Nanobody mutations against a bacterial T9SS type A sorting domain-containing protein

The target, a bacterial T9SS type A sorting domain-containing protein or one domain of it: MVDAARPNPFATRTSIRLTLDAAAAVDVGVYDLAGRRLATLHAGPLAIGVHTFDWDGRPDDGGAVRSGVYFVRAGVVGHPATTQKLVMVRGD

The starting nanobody, numbered sequentially rather than by an antibody scheme: DVQLQESGGGLVQAGGSLRLSCAASGSVSNFAVMGWWRQAPGKEREFVARILSGGSTKLADSVKGRFTISIDSAENTLALQMNRLKPEDTAVYYCFARFYRSYWGQGTQVTVSS

Folding the sequences together gives this model.
Amino acid sequence: MVDAARPNPFATRTSIRLTLDAAAAVDVGVYDLAGRRLATLHAGPLAIGVHTFDWDGRPDDGGAVRSGVYFVRAGVVGHPATTQKLVMVRGD
Amino acid sequence: DVQLQESGGGLVQAGGSLRLSCAASGSVSNFAVMGWWRQAPGKEREFVARILSGGSTKLADSVKGRFTISIDSAENTLALQMNRLKPEDTAVYYCFARFYRSYWGQGTQVTVSS
């Protein structure tokens, strides 16, 4: 289960907390409103417990860092995916 | 904490080759993403290449066909093979990895003379 990101909204960095009740293979990604995958925060097995992932709003492939609405999705093998909204606000 | 150390930079003539390496303190198989970014004087840091934990790679259009990114599991390193180098490739090259958070190396200078 993925908890709400903190801080959210965020300007430079946010933390996403995932809690596992058993060891599992996990995929954690960040997506834009069009459903494009912008970043991989984790892919592979994780132990039982709480895992915290930081994201600085930068796409993995060098796209622009832009204010907007994004979604973090955690896919855990054997469980329904969970999603949380992220709001990035680039101050000027 | 993950520590990243680049090596292999230097001065090379246009058309030449260099191989950059990035040694990591954690197992490279555990990283969600590893990659290379570069920064030329007066410019923003720009994407060069990345490799995902499953082996999928992506390269910037400006380096496709000339650069290759790979992981050497035995040496626990990320590599960037740079062929047919151009003066425009002159930059500081940074190793990047994500393992719970983003980590950056200190950078290695690549200078391509005409």

All structures and binding effects described here come from computer predictions, and none has been measured.

What happens when the binder changes from Y to R at position 100? In CDR3, Y100 rests against target H51 and F53, hydrogen bonds to H51, and pairs its backbone with that of target D54. The mutant underperforms the starting design in silico. It has no reliable docked structure, so the cause is uncertain, but a long, charged side chain may fit poorly beside these rings.

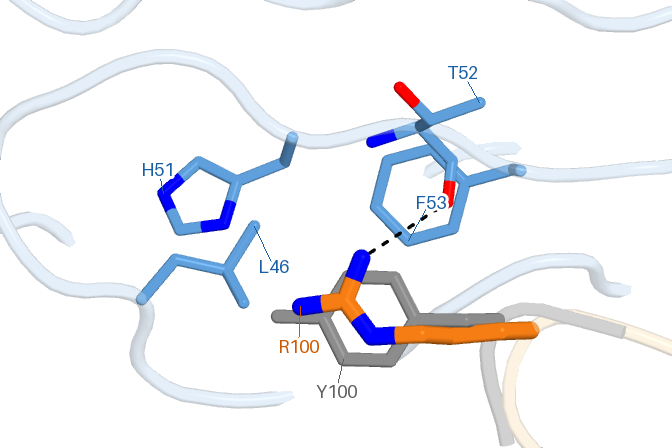
Y to R at position 100 near target H51 and F53, with the old side chain gray, the new one orange and target residues blue. Here and below, any dashes link polar atoms that lie close in one sampled model; only those that persist from model to model count as bonds in the text.

How does S to Y at position 53 fare? This CDR2 serine only grazes target A43. The modelled interaction gets stronger, and the mutant becomes the current lead. The tyrosine lies against target A43 and G44, where a strand gives way to a loop, and probably covers surface that serine is too short to reach.

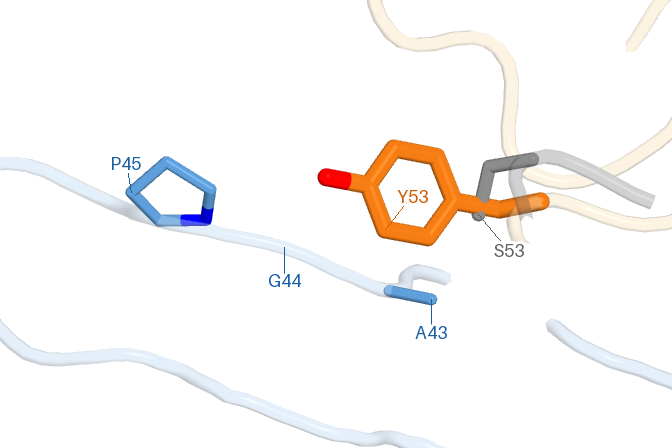
S to Y at position 53, with target A43, G44 and P45.

With Y53 in place, what does F to Q at position 99 do? The CDR3 phenylalanine has no consistent contact with the target. This mutation is predicted to stabilize the complex, and the current lead now carries both Y53 and Q99. The glutamine sits against target H42 and hydrogen bonds to it and to the backbone of A43, which suggests that its amide finds polar partners a phenyl ring cannot use.

The surrounding interface also shifts. Binder R50 and R98 gain salt bridges to target D61 and D56 respectively, and binder F96 meets target R58. In exchange, binder W37 leaves target G62, R98 loses its bond to the target T40 backbone, and Y100 stops packing against target H51.

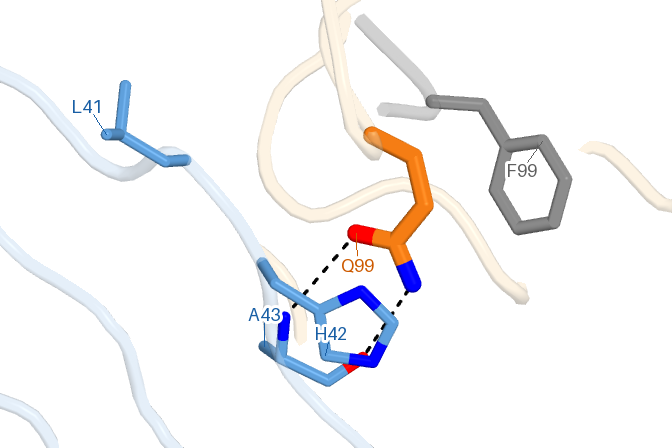
F to Q at position 99, with target L41, H42 and A43.

What about F to N at position 96? In the current lead, this CDR3 ring lies against target R58. The mutant is expected to be a much weaker binder. Asparagine makes no lasting contact, and the salt bridges from binder R50 to target D61 and binder R98 to target D56 disappear, although binder W37 and Y100 regain their earlier packing. A broad ring against the arginine may help hold this whole loop of the target in position.

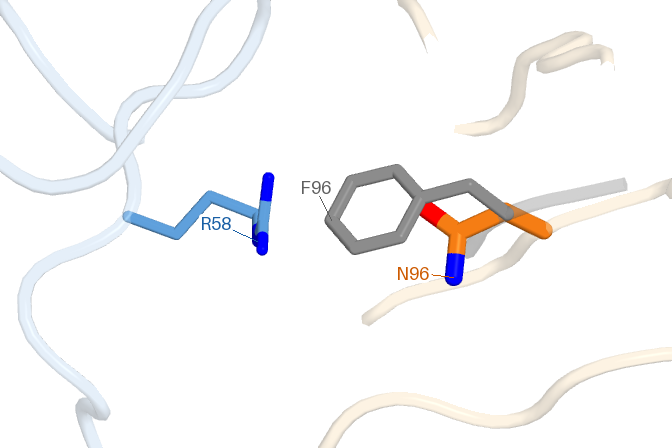
F to N at position 96, with target R58.

How does the complex respond to Y to E at position 100? Binder Y100 now touches target H42, L46 and F53, hydrogen bonds to H51, and makes backbone hydrogen bonds with target L41 and D54. By the model, the mutant is far less likely to bind. No dependable arrangement of the two chains emerges. Placing a negative charge on a partly hydrophobic patch, close to target D54, could be the problem.

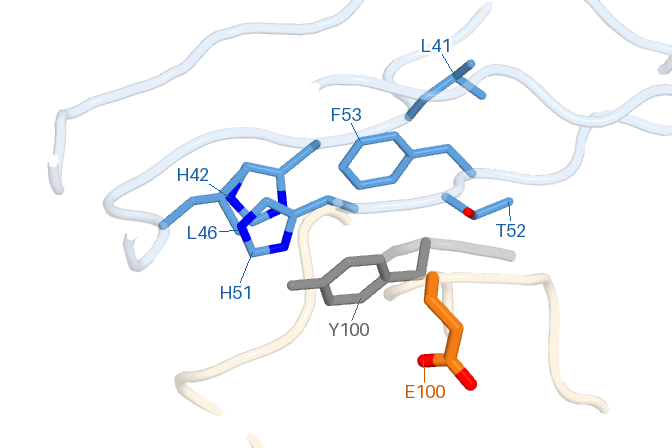
Y to E at position 100, with target H42, L46, H51 and F53.

What follows from V to N at position 33? This CDR1 valine nestles against target D60. The mutant underperforms badly in silico, and its position on the target is unresolved. Although the neighbour is charged, the spot may call for a compact nonpolar group, since an amide is costly to bury without suitable partners.

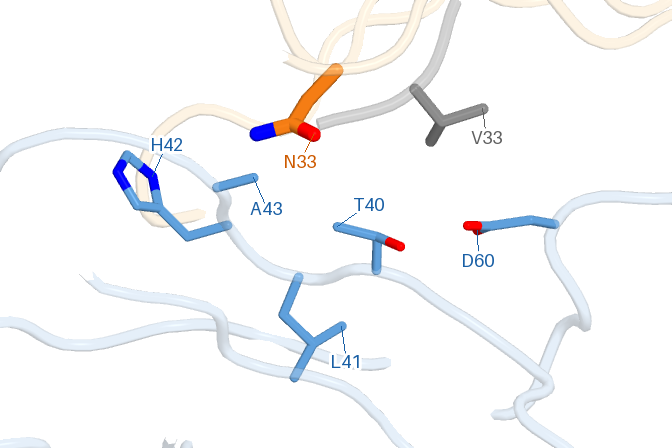
V to N at position 33, with target T40, H42 and D60.

What is the effect of Y to R at position 53? The binder's tyrosine covers target A43 and G44. The modelled interaction gets weaker. Arginine still touches A43 and adds a hydrogen bond to its backbone, but G44 is left uncovered. Binder F96 also loses target R58, and binder Y100 loses its bond to target H51. One added hydrogen bond apparently does not repay these losses.

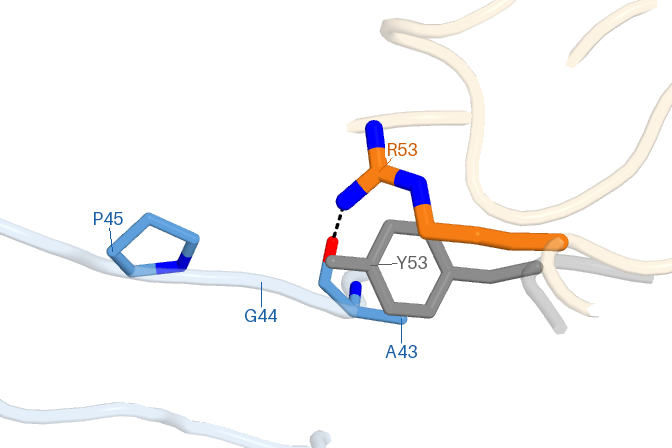
Y to R at position 53, with target A43, G44 and P45.

Where does R to H at position 98 lead? This CDR3 arginine forms salt bridges with target D56 and D60, hydrogen bonds to the target R58 backbone and leans on target L41. The mutation is predicted to destabilize the complex severely, and no trustworthy binding mode is found. Histidine is shorter and mostly neutral, so it probably cannot link the two aspartates.

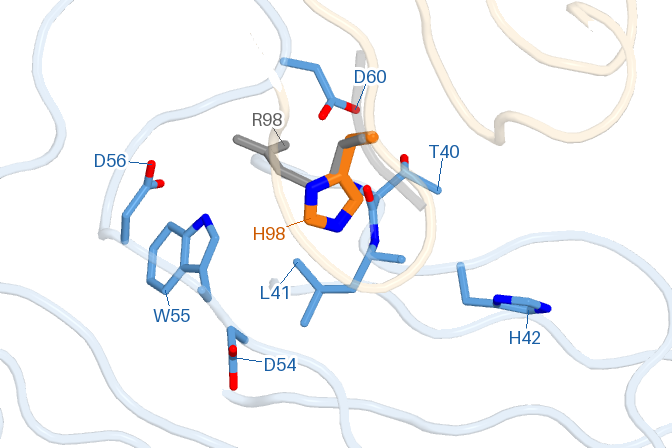
R to H at position 98, laid onto the earlier design's pose, with target L41, D56 and D60.

What does the model make of S to V at position 102? The serine, in CDR3, hydrogen bonds to target D56. Binding becomes much less likely, by the model, which cannot place the mutant with any certainty. Valine has no hydroxyl to offer, and would presumably put a greasy branch next to the carboxylate.

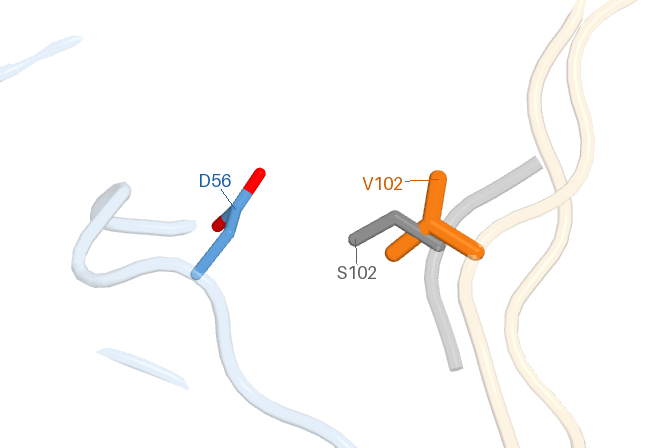
S to V at position 102, with target D56.

How does R to Q at position 98 compare with the current lead? The binder's arginine again starts out spanning target D56 and D60. A far weaker binder is expected, with no well-defined complex. Glutamine can donate hydrogen bonds but lacks arginine's charge and reach, suggesting that polarity alone is not enough for this acidic site.

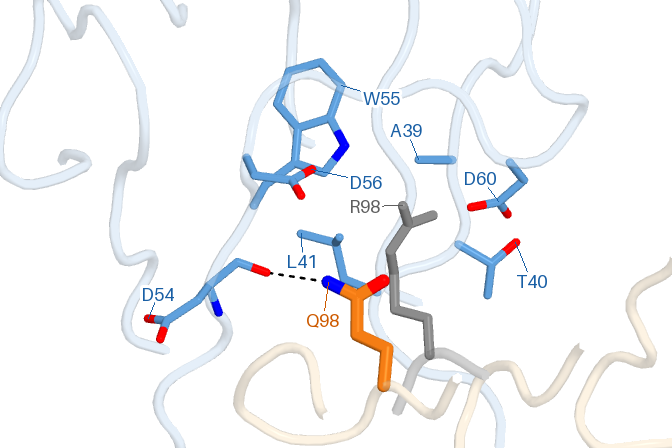
R to Q at position 98, with target L41, D56 and D60.

And S to F at position 102? The residue being replaced is the binder's small hydrogen-bond partner for target D56. This mutant heavily underperforms the current lead in silico, and its docking is uncertain. The ring may crowd the site, but the smaller valine also fares poorly, so the missing hydroxyl is the simpler explanation for both.

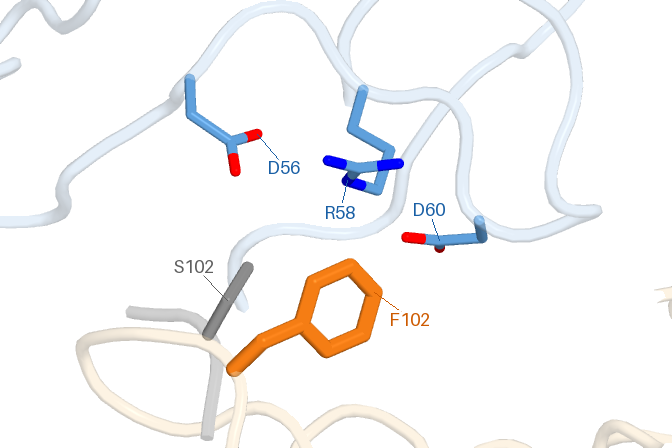
S to F at position 102, with target D56, R58 and D60.

What comes of V to H at position 33? The binder's valine provides a short hydrocarbon contact with target D60. The predicted complex is greatly destabilized and does not settle into a credible structure. Histidine could in principle bond to an aspartate, but this result and the asparagine one both hint at a snug space that disfavors polar replacements.

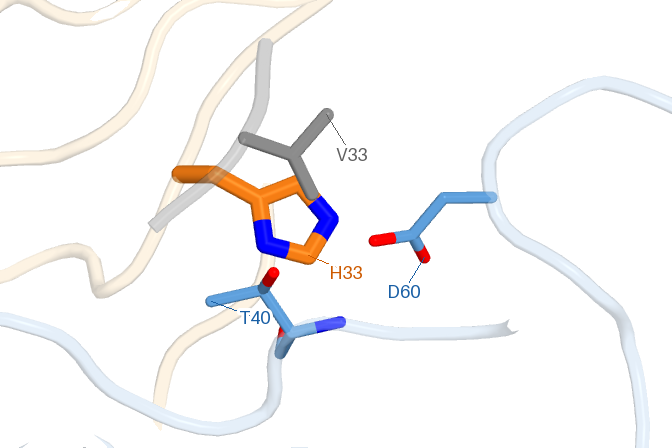
V to H at position 33, with target T40 and D60.

What happens with R to G at position 101? In the current lead, this CDR3 arginine only brushes target D54. The mutant is expected to be a weaker binder. Glycine remains just as marginally in touch with D54, while binder R98 loses its salt bridge to target D56. The effect may be indirect, through a more flexible CDR3 or less positive charge near an acidic surface.

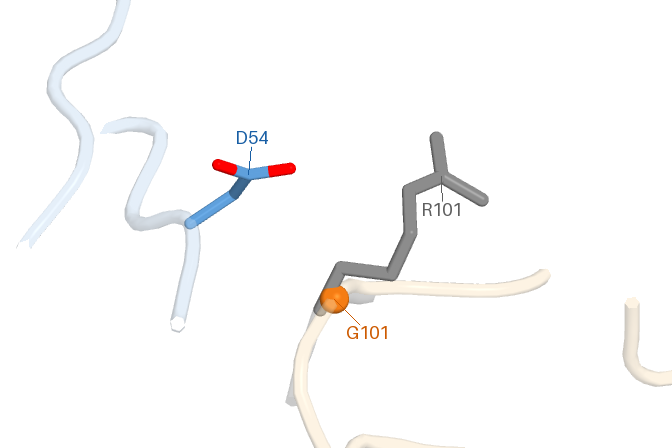
R to G at position 101, with target D54.

What does Y to G at position 100 do? The binder's tyrosine contacts target H42, L46, H51 and F53, while its backbone pairs with target L41 and D54. The modelled interaction is essentially unchanged, and the current lead keeps its tyrosine. Glycine gives up all the side-chain contacts but preserves both backbone pairings. This suggests that the main chain does much of the work here, and that arginine and glutamate introduce a conflict beyond simply removing the ring.

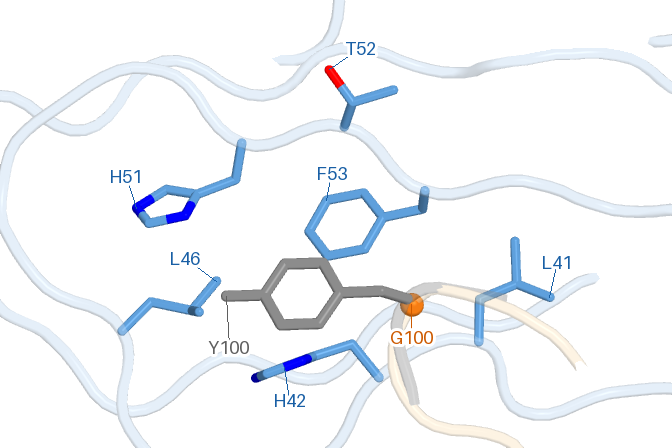
Y to G at position 100, with target L41, H42, L46 and F53.

How about R to G at position 98? The binder's arginine reaches target L41, D56 and D60, along with the backbone of target R58. The mutant is much less likely to bind, by the model, and yields no convincing complex. Taken with histidine and glutamine, glycine points to the long, positively charged side chain itself as an anchor.

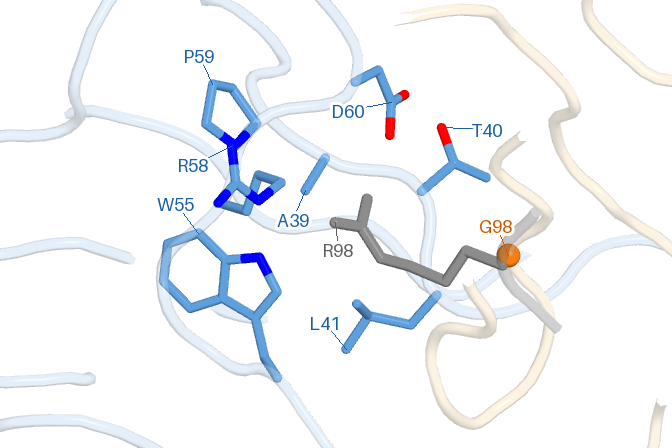
R to G at position 98, laid onto the earlier design's pose, with target L41, R58 and D60.

What results from K to V at position 58? This CDR2 lysine lies along target D61 and forms a salt bridge with it. The mutation is predicted to destabilize the complex sharply, leaving the binder's placement in doubt. Short, uncharged valine cannot make the ion pair, and binder R50, which also pairs with D61, seems unable to compensate.

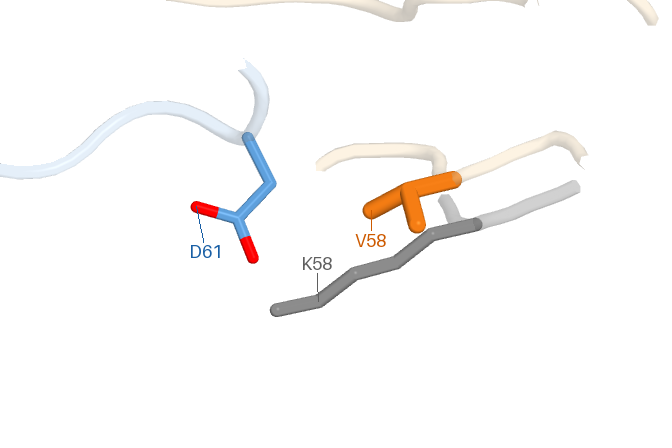
K to V at position 58, with target D61.

How does Y to V at position 100 turn out? The binder's tyrosine combines ring contacts around target F53 with backbone bonds to target L41 and D54. The modelled interaction gets much weaker. Yet valine keeps both backbone pairings and still touches F53. Elsewhere, binder W37 moves from target R58 to G62, binder F47 loses G62, and binder R101 settles against target D54. Since glycine is tolerated, lost ring contacts do not explain the drop. Branching close to the backbone might disturb the fit, but that is conjecture.

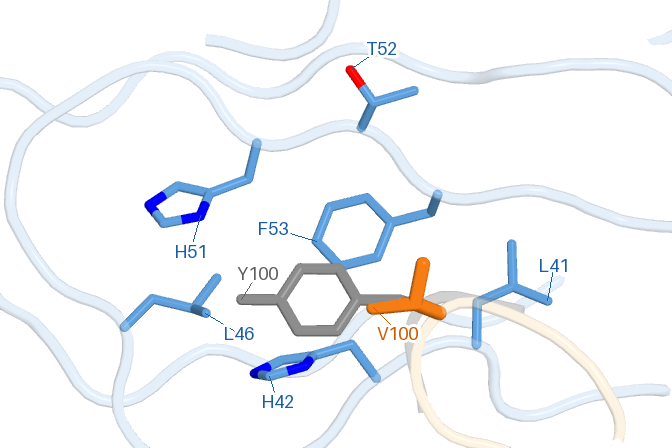
Y to V at position 100, with target L41, H42, L46 and F53.

What is the outcome of R to K at position 50? This CDR2 arginine makes a salt bridge with target D61. In silico, the mutant underperforms by a wide margin. Lysine keeps the charge but only skims target D60 and D61. Binder A32, V33 and W37 lose their contacts with target T40, D60 and R58 respectively, while binder Y53 picks up target P45 and R98 bonds to the target T40 backbone. Arginine's extra reach and forked tip probably matter as well as its charge.

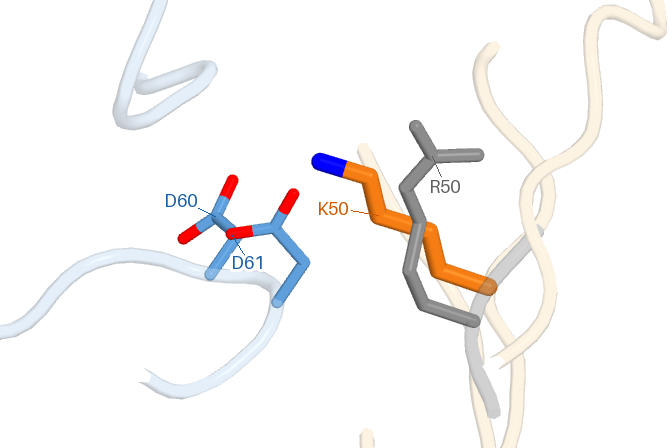
R to K at position 50, with target D60 and D61.

What changes with Y to F at position 53? The binder's tyrosine rests on target A43 and G44, and the mutation removes only its hydroxyl. A weaker binder is expected. Phenylalanine retains A43 but loses G44, and binder F96 parts from target R58. The hydroxyl has no evident hydrogen bond to the target, so it may help by extending or orienting the ring.

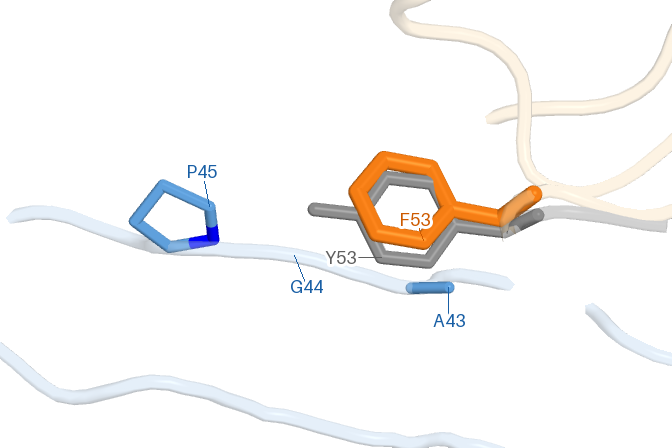
Y to F at position 53, with target A43, G44 and P45.

The best design overall carries S to Y at position 53 and F to Q at position 99. It far outperforms the starting nanobody in silico, although confidence in its predicted interface is only moderate.

Its sequence is: DVQLQESGGGLVQAGGSLRLSCAASGSVSNFAVMGWWRQAPGKEREFVARILYGGSTKLADSVKGRFTISIDSAENTLALQMNRLKPEDTAVYYCFARQYRSYWGQGTQVTVSS

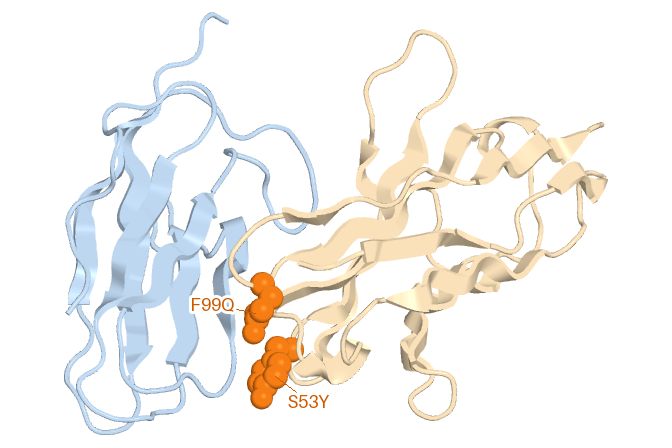
The final complex, with the target pale blue, the binder pale orange and the side chains that differ from the start as orange spheres.

For this target, the predictions favor a binder that meets the acidic loop with precisely placed partners: R98 for target D56 and D60, R50 and K58 for target D61, and the small hydroxyl of S102 for target D56. They also favor compact, nonpolar V33 against target D60 and aromatic F96 against target R58. Along target H42 to G44, they prefer the hydrogen-bonding amide of binder Q99 and the full tyrosine at binder position 53. Binder position 100 appears to need backbone pairing with target L41 and D54, with tyrosine or glycine acceptable.

The predictions argue against shortening or neutralizing the binder's basic residues, including lysine at 50 and glycine at the lightly contacting 101. They also disfavor polar replacements at binder positions 33 and 96, hydrophobic ones at 102, arginine or phenylalanine at 53, and charged side chains or valine at 100.